Interviewer: The target is a bacterial DUF1214 domain-containing protein: MFENRPTETQYFYTDNDASGTQMSGGESYEITFAPGQEPPVDGFWSLTLYNDKHLFHANELKRYSLGTKNKDLKRNPDGSLTLYAGAKSPGSDKEANWLPAPDGTFSLYIRAYWGKEPILDGSWQPPSIKRRA

The starting antibody Fv, numbered sequentially along each chain, is: VH: EVQLQESGPSLVKPSQTLSLTCSVTGDSKPYNQWSWIRKFPGNKLEYMGYIMSNGGQIYHPSLKSRISITRDTSKNQYYLQLNSVTTEDTATYYCASRDGSVWGAGTTVTVSS VL: DIVLTQSPATLSVTPGDSVSLSCRASQSVDDELHWYQQKSHESPRLLIKYANKRASGIPSRFSGSGSGTDFTLSINSVETEDFGMYFCQQSIGLIPTFGGGTKLEIK

Modelled complex:
Amino acid sequence: MFENRPTETQYFYTDNDASGTQMSGGESYEITFAPGQEPPVDGFWSLTLYNDKHLFHANELKRYSLGTKNKDLKRNPDGSLTLYAGAKSPGSDKEANWLPAPDGTFSLYIRAYWGKEPILDGSWQPPSIKRRA
Amino acid sequence: EVQLQESGPSLVKPSQTLSLTCSVTGDSKPYNQWSWIRKFPGNKLEYMGYIMSNGGQIYHPSLKSRISITRDTSKNQYYLQLNSVTTEDTATYYCASRDGSVWGAGTTVTVSS
Amino acid sequence: DIVLTQSPATLSVTPGDSVSLSCRASQSVDDELHWYQQKSHESPRLLIKYANKRASGIPSRFSGSGSGTDFTLSINSVETEDFGMYFCQQSIGLIPTFGGGTKLEIK
């Protein structure tokens, strides 16, 4: 922990999936961090979902972000982490990793609190967002 | 240590474009995101927008059609452009680090005919 | 928009008094609530970040508490240099918003 840090939080955002298409909750999306490629921070990170008015999407899970503070996140056998976004549940076995979306357009933001040097210099970048079939 | 200073006109006529510059000096390496914030008469603060480390910009939705935040990294300068101003844009304009730890001195801009 | 309501609007005190300033959010902002001080003719100064963490160089008489929707800035034994405006700001929204401020003034 760096006690005299001059800067606190960095943000990364997208409206679009990997193909450049605007995301909409009627589709399903995967965000996969390769092993060792979760946001490099001394503090915490989160993936947050915003509706088209830049507000949280109200949902029955009352879940607005997923990240370091979510202790129930499930990692894949190879050590990677896949998070899911969409209006429909990706299934009960993936619900811990699911960030509910509205039926309409939405944005995803990564917050990196106390980012390490790769966050600060830009050499770390968030993964592409894969649209599920 | 890092210092920020806003510069630009103090008087702008309605319908014109307000252009301000934020000059960043000193040890700015830990700071990679920069914001423009304004304070209206009556002490209301508005976060206008910011520029992120990858060059992307986030703008207040009410300003999105007429705001532009840009940068020249070789000069360590950050620019605010606000088109089609009205008297309601009269305010003190600040640049600041995105996390609010460092602020410029502010520059007061009056929009008046 | 996430609305931050600060109370009281004005607080008149004598140096040495201890005070609490309130900030209430229209919806949960988790711990992403920050406090700023602004003295007359000066820029805002970050006092408290993430609800309860003092920014670099801030005296220990300043402390913050709360989470979700209700937040408090406390000043233990107000000093003469503490008079001025105090603003809360949330950062959980994509665009931050500020409260309307509390003026701390000498009685």
């Amino acid at each position: 922990m760096f006690e005299n840090r001059p800067t606190e939080t960095q943000y990364f955002y997208t409206d679009n999936d990997a193909s450049g298409t605007q995301m909409s909750g009627g589709e399903s999306y995967e965000i996969t961090f390769a092993p060792g490629q979760e946001p490099p921070v001394d503090g915490f990170w989160s993936l947050t979902l915003y509706n088209d008015k830049h507000l949280f999407h109200a949902n029955e899970l009352k879940r607005y972000s997923l990240g370091t503070k979510n202790k129930d996140l499930k990692r894949n056998p190879d050590g990677s982490l896949t998070l899911y976004a969409g209006a429909k549940s990706p299934g009960s076995d993936k619900e811990a990793n699911w960030l509910p979306a509205p039926d309409g357009t939405f944005s995803l933001y990564i917050r990196a609190y106390w980012g390490k040097e790769p966050i600060l210099d830009g050499s770390w970048q968030p993964p592409s967002i894969k649209r599920r079939a | 240590e890092v210092q920020l200073q806003e510069s630009g006109p103090s008087l702008v006529k309605p319908s014109q474009t307000l252009s301000l510059t934020c000059s960043v000096t000193g040890d700015s390496k830990p700071y990679n995101q920069w914001s423009w914030i304004r304070k209206f008469p009556g002490n209301k603060l508005e976060y206008m927008g910011y520029i992120m480390s990858n060059g992307g910009q986030i703008y207040h939705p009410s300003l999105k059609s007429r705001i532009s935040i840009t940068r020249d990294t070789s000069k360590n300068q950050y620019y605010l452009q606000l088109n089609s101003v009205t008297t309601e844009d009269t305010a003190t304009y600040y640049c600041a680090s995105r996390d609010g730890s460092v602020w410029g001195a502010g520059t007061t801009v009056t929009v008046s005919s | 928009d996430i609305v931050l309501t600060q109370s009281p609007a004005t607080l008149s005190v004598t140096p040495g008094d201890s005070v609490s300033l309130s900030c209430r959010a229209s919806q949960s902002v988790d711990d992403e609530l920050h406090w700023y001080q602004q003295k007359s003719h000066e820029s805002p100064r970050l006092l408290i970040k993430y609800a309860n963490k003092r920014a670099s160089g801030i005296p220990s008489r300043f402390s913050g508490s709360g989470s979700g929707t209700d937040f408090t800035l406390s000043i233990n034994s107000v000093e003469t240099e503490d008079f001025g405006m105090y603003f809360c700001q949330q950062s959980i929204g994509l665009i931050p918003t500020f409260g309307g401020g509390t003026k701390l003034e000498i009685k």

Designer: Every structure, and every verdict on whether binding rises, falls or holds, is computed rather than measured.

Interviewer: Heavy Met52 rests against target Tyr13, heavy Gly56 has no stable contact, and light Gly93 grazes target Tyr50 and Arg111. Suppose heavy M52L/G56S and light G93L are introduced. What happens to binding?

Designer: It likely improves, making this mutant the running best. Heavy Leu52 meets target Tyr11, heavy Ser56 stays free, and light Leu93 covers target Leu55 and Phe56 while its backbone hydrogen-bonds to Arg111. Added nonpolar contact may help, though no replacement is isolated.

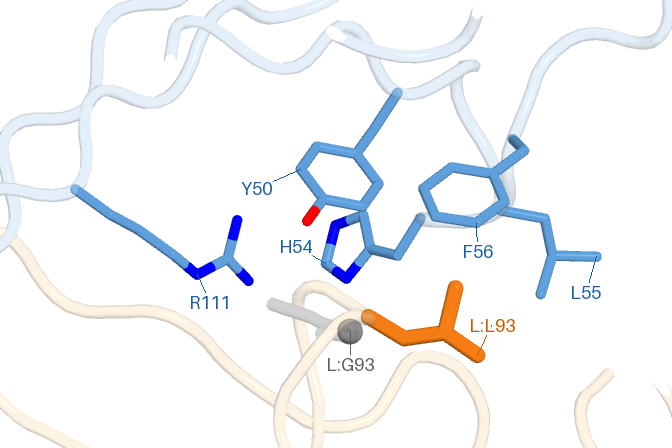
Light G93L near target Leu55, Phe56 and Arg111, with the old side chain gray, the new orange and target residues blue. Dashes in these pictures mark polar contacts in a single prediction; the text goes by what most predictions agree on, which may be fewer bonds.

Interviewer: Heavy Asn32 hydrogen-bonds to target Gln10, and heavy Arg98 lies against target Tyr11. What's the effect of heavy N32K/R98L?

Designer: Neutral, as predicted here, so the running best stays. Heavy Lys32 bonds to target Leu120's backbone instead, and heavy Leu98 keeps the tyrosine contact, perhaps an even trade.

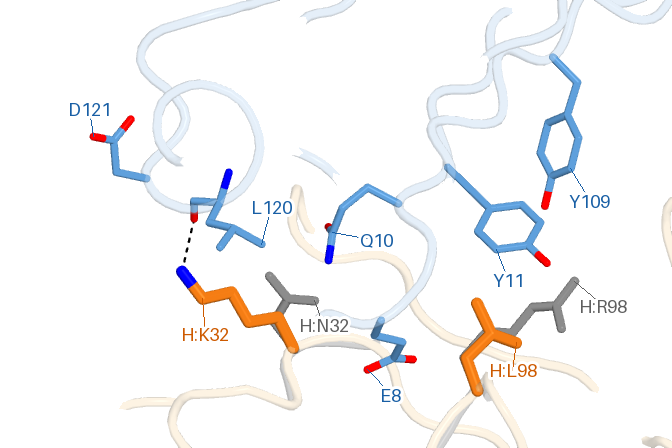
Heavy N32K/R98L near target Gln10, Tyr11 and Leu120.

Interviewer: In CDR-H3, heavy Asp99 sits against the like-charged target Glu8, while heavy Ser101 has no lasting partner. How would you categorise heavy D99E/S101Y?

Designer: Affinity-enhancing by prediction, and carried forward. Heavy Glu99 hydrogen-bonds with target Glu8 and Thr9, and heavy Tyr101 lies over target Pro6 and Glu8, although light Leu93 loses its backbone bond. The longer acid may place its charge better while the ring adds contact surface.

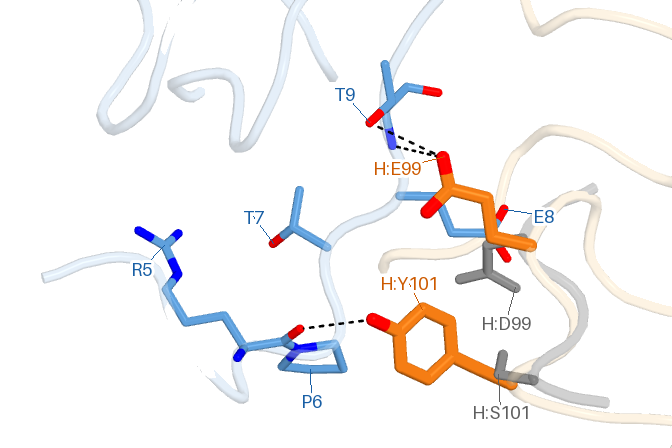
Heavy D99E/S101Y near target Pro6, Glu8 and Thr9.

Interviewer: Heavy Tyr50 touches target Tyr11, and light Leu93 covers target Leu55 and Phe56. Does heavy Y50F with light L93G weaken or strengthen binding?

Designer: Neither; modelled binding is steady, and the running best stands. Both positions largely disengage, but heavy Arg98 and Glu99 gain hydrogen bonds to target Tyr109 and Tyr11 respectively, possibly compensating.

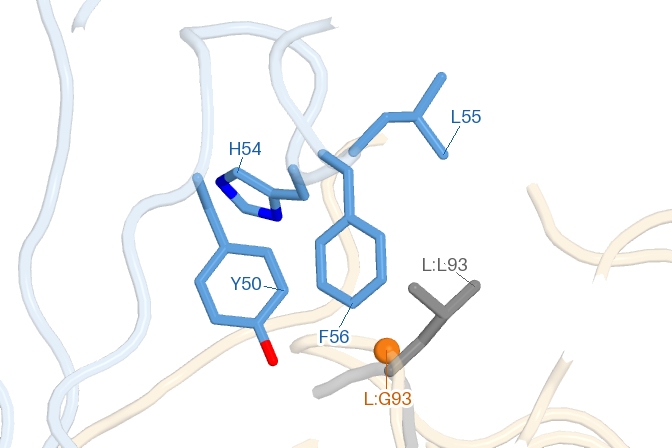
Light L93G near target Leu55 and Phe56.

Interviewer: Heavy Gln57 skims target Tyr13, heavy Arg98 hydrogen-bonds to target Glu8, Thr9 and Tyr11, and light Leu94 nestles among target Tyr11, Tyr50, His54 and Tyr109. What if heavy Q57K/R98L and light L94I go in?

Designer: Binding is expected to improve, and this becomes the running best. Heavy Lys57 is unengaged, heavy Leu98 retains target Glu8 and Tyr11, and light Ile94 keeps target Tyr50, His54 and Tyr109. Light Glu32 loses its salt bridge to target Arg111, but CDR-H1 engages target Arg5 through heavy Pro30 and the backbones of heavy Asp27 and Lys29. That indirect gain may explain the result.

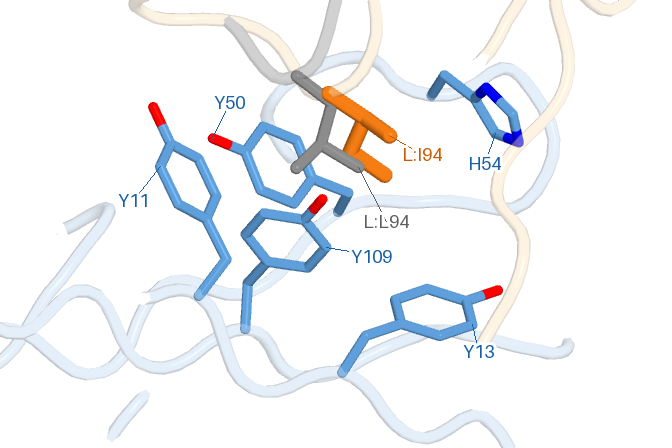
Light L94I near target Tyr50, His54 and Tyr109.

Interviewer: Heavy Tyr59 brushes target His54, and heavy Tyr101 covers target Pro6 and Glu8. What's the effect of heavy Y59M/Y101F?

Designer: Strongly negative, computationally. Heavy Met59 keeps its faint contact, heavy Phe101 only grazes target Glu8, and the hold on target Arg5 goes. The hydroxyl at heavy 101 may help seat the ring, though either replacement could be responsible.

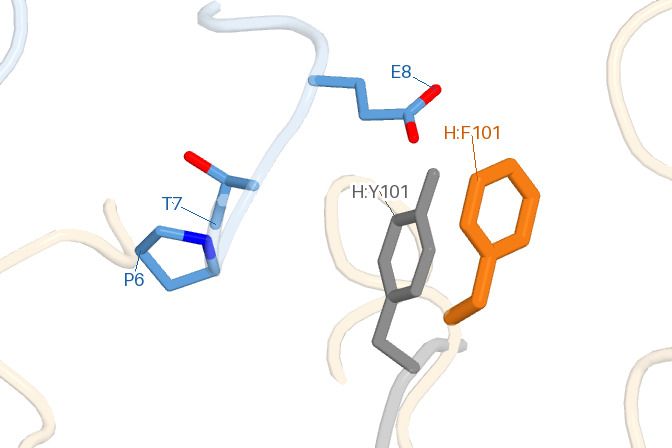
Heavy Y101F near target Pro6, Thr7 and Glu8.

Interviewer: Heavy Asp27 and Leu98 make backbone bonds to target Arg5 and Glu8 respectively, and the leucine touches target Tyr11. Which category fits heavy D27V/L98F?

Designer: Sharply affinity-reducing, the prediction says. Heavy Phe98 still meets target Tyr11, but both bonds vanish. A branched valine or bulky ring could displace the backbone that forms them.

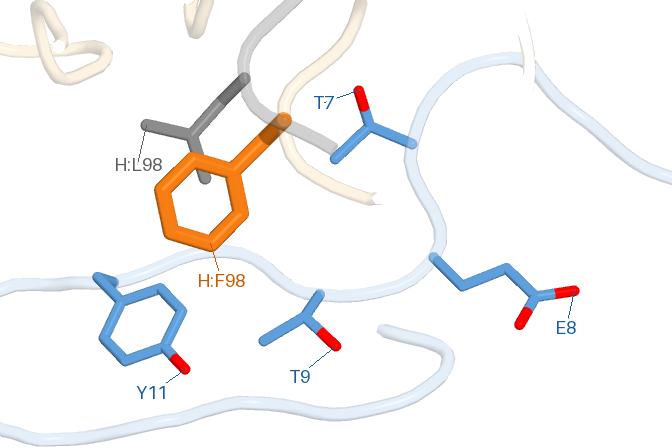
Heavy L98F near target Glu8 and Tyr11.

Interviewer: With heavy Asp27 holding target Arg5, and light Ile94 against target Tyr50, His54 and Tyr109, do heavy D27W and light I94Y weaken or strengthen binding?

Designer: They greatly weaken predicted binding. Heavy Trp27 finds target Pro6 and light Tyr94 adds a hydrogen bond to target His54, but the antibody shifts and releases target Arg5. The rings may be too large for the earlier fit.

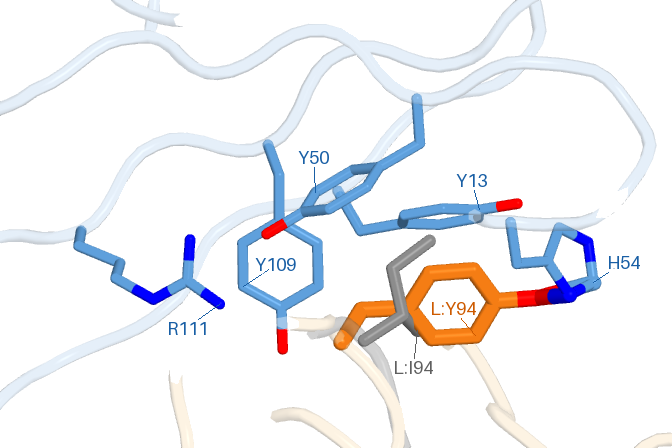
Light I94Y near target Tyr50, His54 and Tyr109.

Interviewer: Light Ile92 touches target Phe56 and bonds through its backbone to target Tyr50; light Leu93 now just skims target Leu55 and its neighbours. Suppose light I92M/L93D is introduced?

Designer: Binding probably weakens. Light Met92 preserves both contacts, while light Asp93 only brushes target Arg111. An acid without a salt bridge may be costly beside this nonpolar patch.

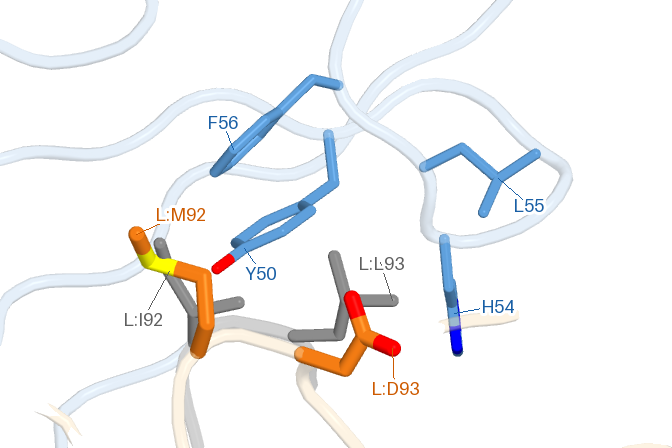
Light I92M/L93D near target Tyr50, Leu55 and Phe56.

Interviewer: Heavy Asn32 hydrogen-bonds to target Gln10, and heavy Gln33 to the target backbone at Thr9 and Tyr11. Briefly, what's the effect of heavy N32S/Q33S?

Designer: Very negative, as modelled. Heavy Ser32 keeps its bond, but heavy Ser33 merely grazes target Glu8, and the target Arg5 contacts disappear. Serine is probably too short to replace glutamine's bonds.

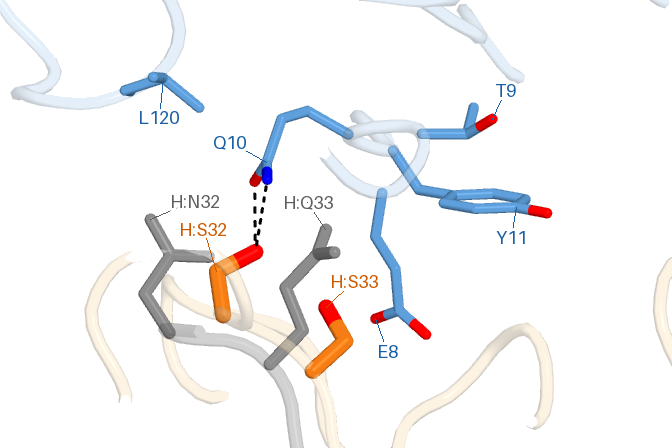
Heavy N32S/Q33S near target Thr9, Gln10 and Tyr11.

Interviewer: Heavy Ser28 skims target Arg5, heavy Leu98 engages target Glu8 and Tyr11, and light Ser91 brushes target Tyr11 and Arg111. Categorise heavy S28E/L98M with light S91M.

Designer: Expected to be strongly affinity-reducing. Heavy Glu28 finds no partner, heavy Met98 loses the backbone bond to target Glu8, and light Met91 gains nothing. Target Arg5 is released despite the added acid, suggesting loop position matters more than charge.

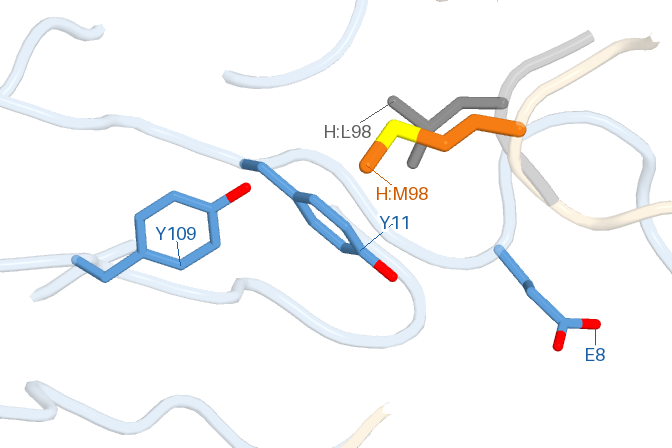
Heavy L98M near target Glu8, Tyr11 and Tyr109.

Interviewer: Heavy Ser97 hydrogen-bonds to target Glu8, and light Ile94 sits among the target's aromatic rings. Does heavy S97A with light I94K weaken or strengthen binding?

Designer: It weakens computed binding severely. Light Lys94 bonds to target Tyr13 and Ser107 but leaves Tyr109, and the antibody moves, losing target Arg5. Alanine's missing hydroxyl and a charge among rings could both contribute.

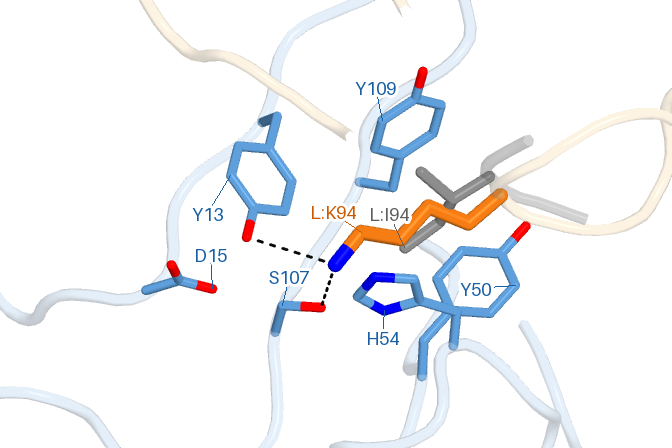
Light I94K near target Tyr13, Ser107 and Tyr109.

Interviewer: Heavy Leu98 and Glu99 both bond to target Glu8, and the glutamate also grips target Thr9. What would heavy L98M/E99Y do?

Designer: Binding would probably fall steeply. Both new residues touch target Tyr11, heavy Tyr99 hydrogen-bonding to it. That seems poor compensation for lost bonds to target Thr9 and Arg5, and from heavy 98 to target Glu8.

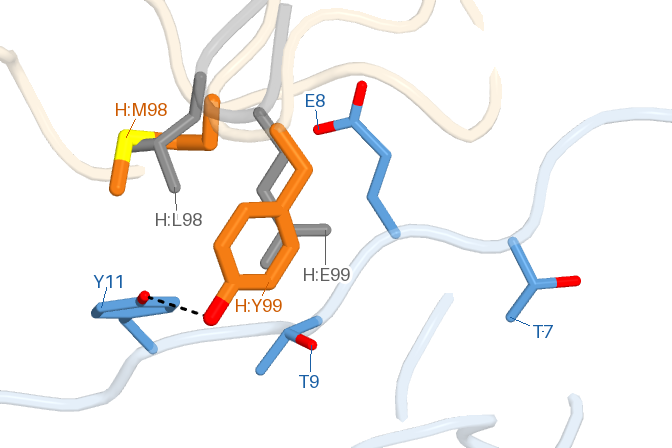
Heavy L98M/E99Y near target Glu8, Thr9 and Tyr11.

Interviewer: Heavy Leu52 meets target Tyr11, heavy Ser56 grazes target Tyr13, and heavy Ser97 bonds to target Glu8. What's the effect of heavy L52I/S56Q/S97N?

Designer: Markedly negative, by prediction. Heavy Ile52 and Gln56 settle against target Tyr13, heavy Asn97 disengages, and the antibody repositions without its target Arg5 contacts. The new packing apparently cannot replace those hydrogen bonds.

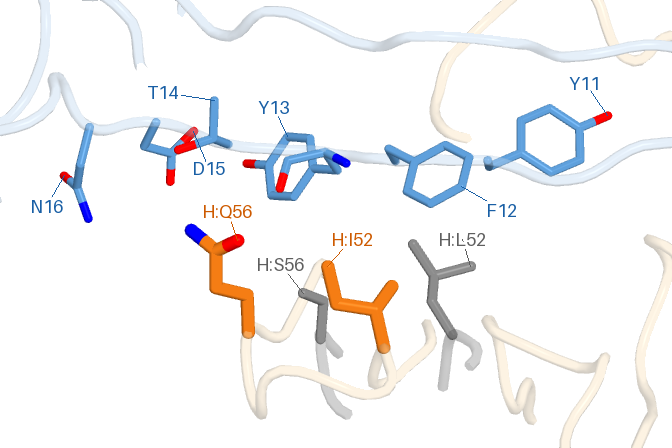
Heavy L52I/S56Q near target Tyr11 and Tyr13.

Interviewer: Heavy Pro30 touches target Arg5 and Thr7, heavy Tyr101 covers target Pro6 and Glu8, and light Ile94 occupies the aromatic patch. Categorise heavy P30K/Y101D with light I94L.

Designer: Likely affinity-reducing. Heavy Lys30 bonds to target Thr7 but leaves Arg5, heavy Asp101 retains only target Pro6, and light Leu94 adds target Tyr13. Losing proline's rigidity or placing an acid near target Glu8 may hurt.

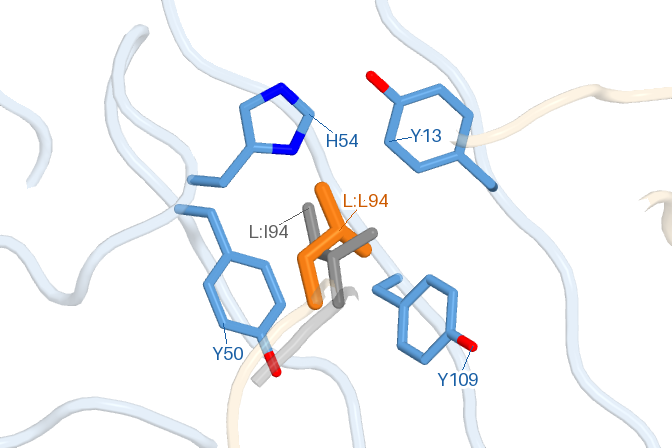
Light I94L near target Tyr13, Tyr50, His54 and Tyr109.

Interviewer: Heavy Tyr59 and Gly100 lightly touch target His54 and Glu8 respectively. Does heavy Y59K/G100N weaken or strengthen binding?

Designer: It is predicted to weaken it greatly. Heavy Lys59 stays marginal and heavy Asn100 hydrogen-bonds to target Thr7, but the antibody shifts, giving up target Arg5. CDR-H3 may need glycine's flexibility, though both mutants replacing heavy Tyr59 fare badly.

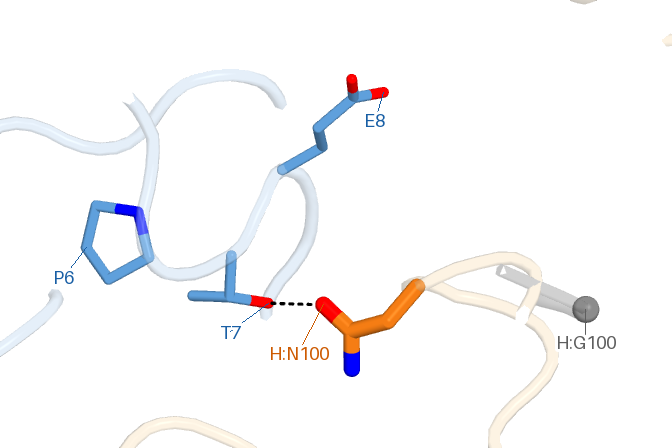
Heavy G100N near target Pro6, Thr7 and Glu8, with the old binder laid onto the new pose.

Interviewer: Heavy Lys29 and Asn32 bond to target Arg5 and Gln10 respectively, and light Ile94 meets the aromatic patch. Suppose heavy K29I/N32K and light I94L are introduced?

Designer: Binding would probably weaken. Light Leu94 keeps the patch, but heavy Ile29 detaches and heavy Lys32 only skims target Leu120. The lost CDR-H1 bonds are a plausible cause.

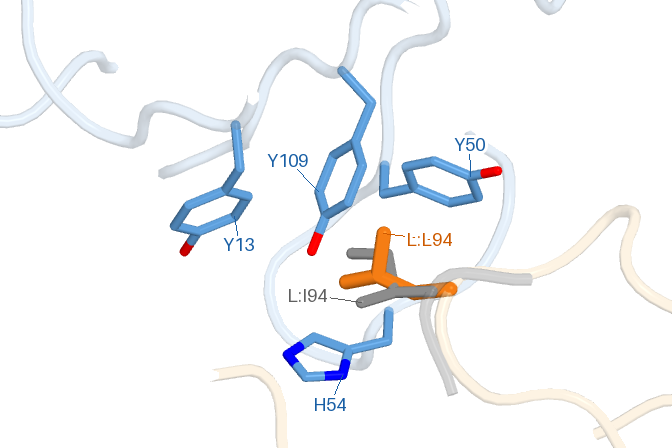
Light I94L beside target Tyr50, His54 and Tyr109.

Interviewer: Which design is best overall?

Designer: The mutant carrying heavy M52L/G56S/Q57K/R98L/D99E/S101Y and light G93L/L94I, predicted to bind far better than the start, with a confidently modelled interface: VH: EVQLQESGPSLVKPSQTLSLTCSVTGDSKPYNQWSWIRKFPGNKLEYMGYILSNGSKIYHPSLKSRISITRDTSKNQYYLQLNSVTTEDTATYYCASLEGYVWGAGTTVTVSS VL: DIVLTQSPATLSVTPGDSVSLSCRASQSVDDELHWYQQKSHESPRLLIKYANKRASGIPSRFSGSGSGTDFTLSINSVETEDFGMYFCQQSILIIPTFGGGTKLEIK

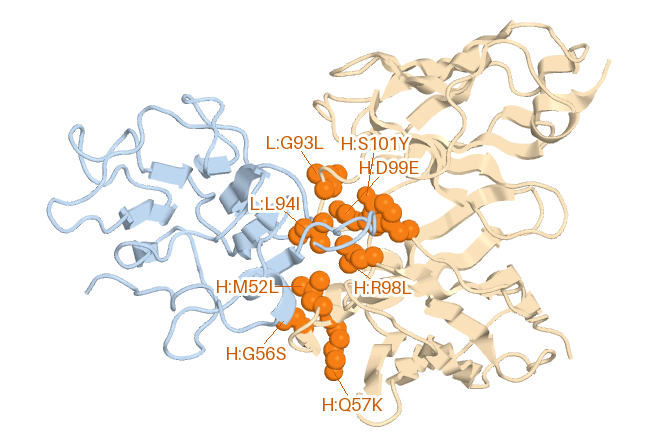
The final complex, target pale blue and binder pale orange, with side chains that differ from the start as orange spheres.

Interviewer: What does this target want from a binder?

Designer: The predictions favor a heavy chain that follows the target from Arg5 to Tyr11. Heavy Asp27, Lys29 and Pro30 hold the arginine, a grip that most losing mutants disturb. Polar heavy Asn32, Gln33, Ser97 and Glu99 supply hydrogen bonds, leucines at heavy 52 and 98 meet target Tyr11, and heavy Tyr101 covers target Pro6 and Glu8. Medium-sized nonpolar side chains at light 92 and 94 suit the rings of target Tyr50, His54, Phe56 and Tyr109.

Because the replacements come in groups, individual preferences remain inferences. Still, the predictions discourage shortening heavy Gln33, replacing heavy Tyr59 or Ser97, enlarging heavy Leu98 or Gly100, and putting an acid at light 93 or a ring or positive charge at light 94.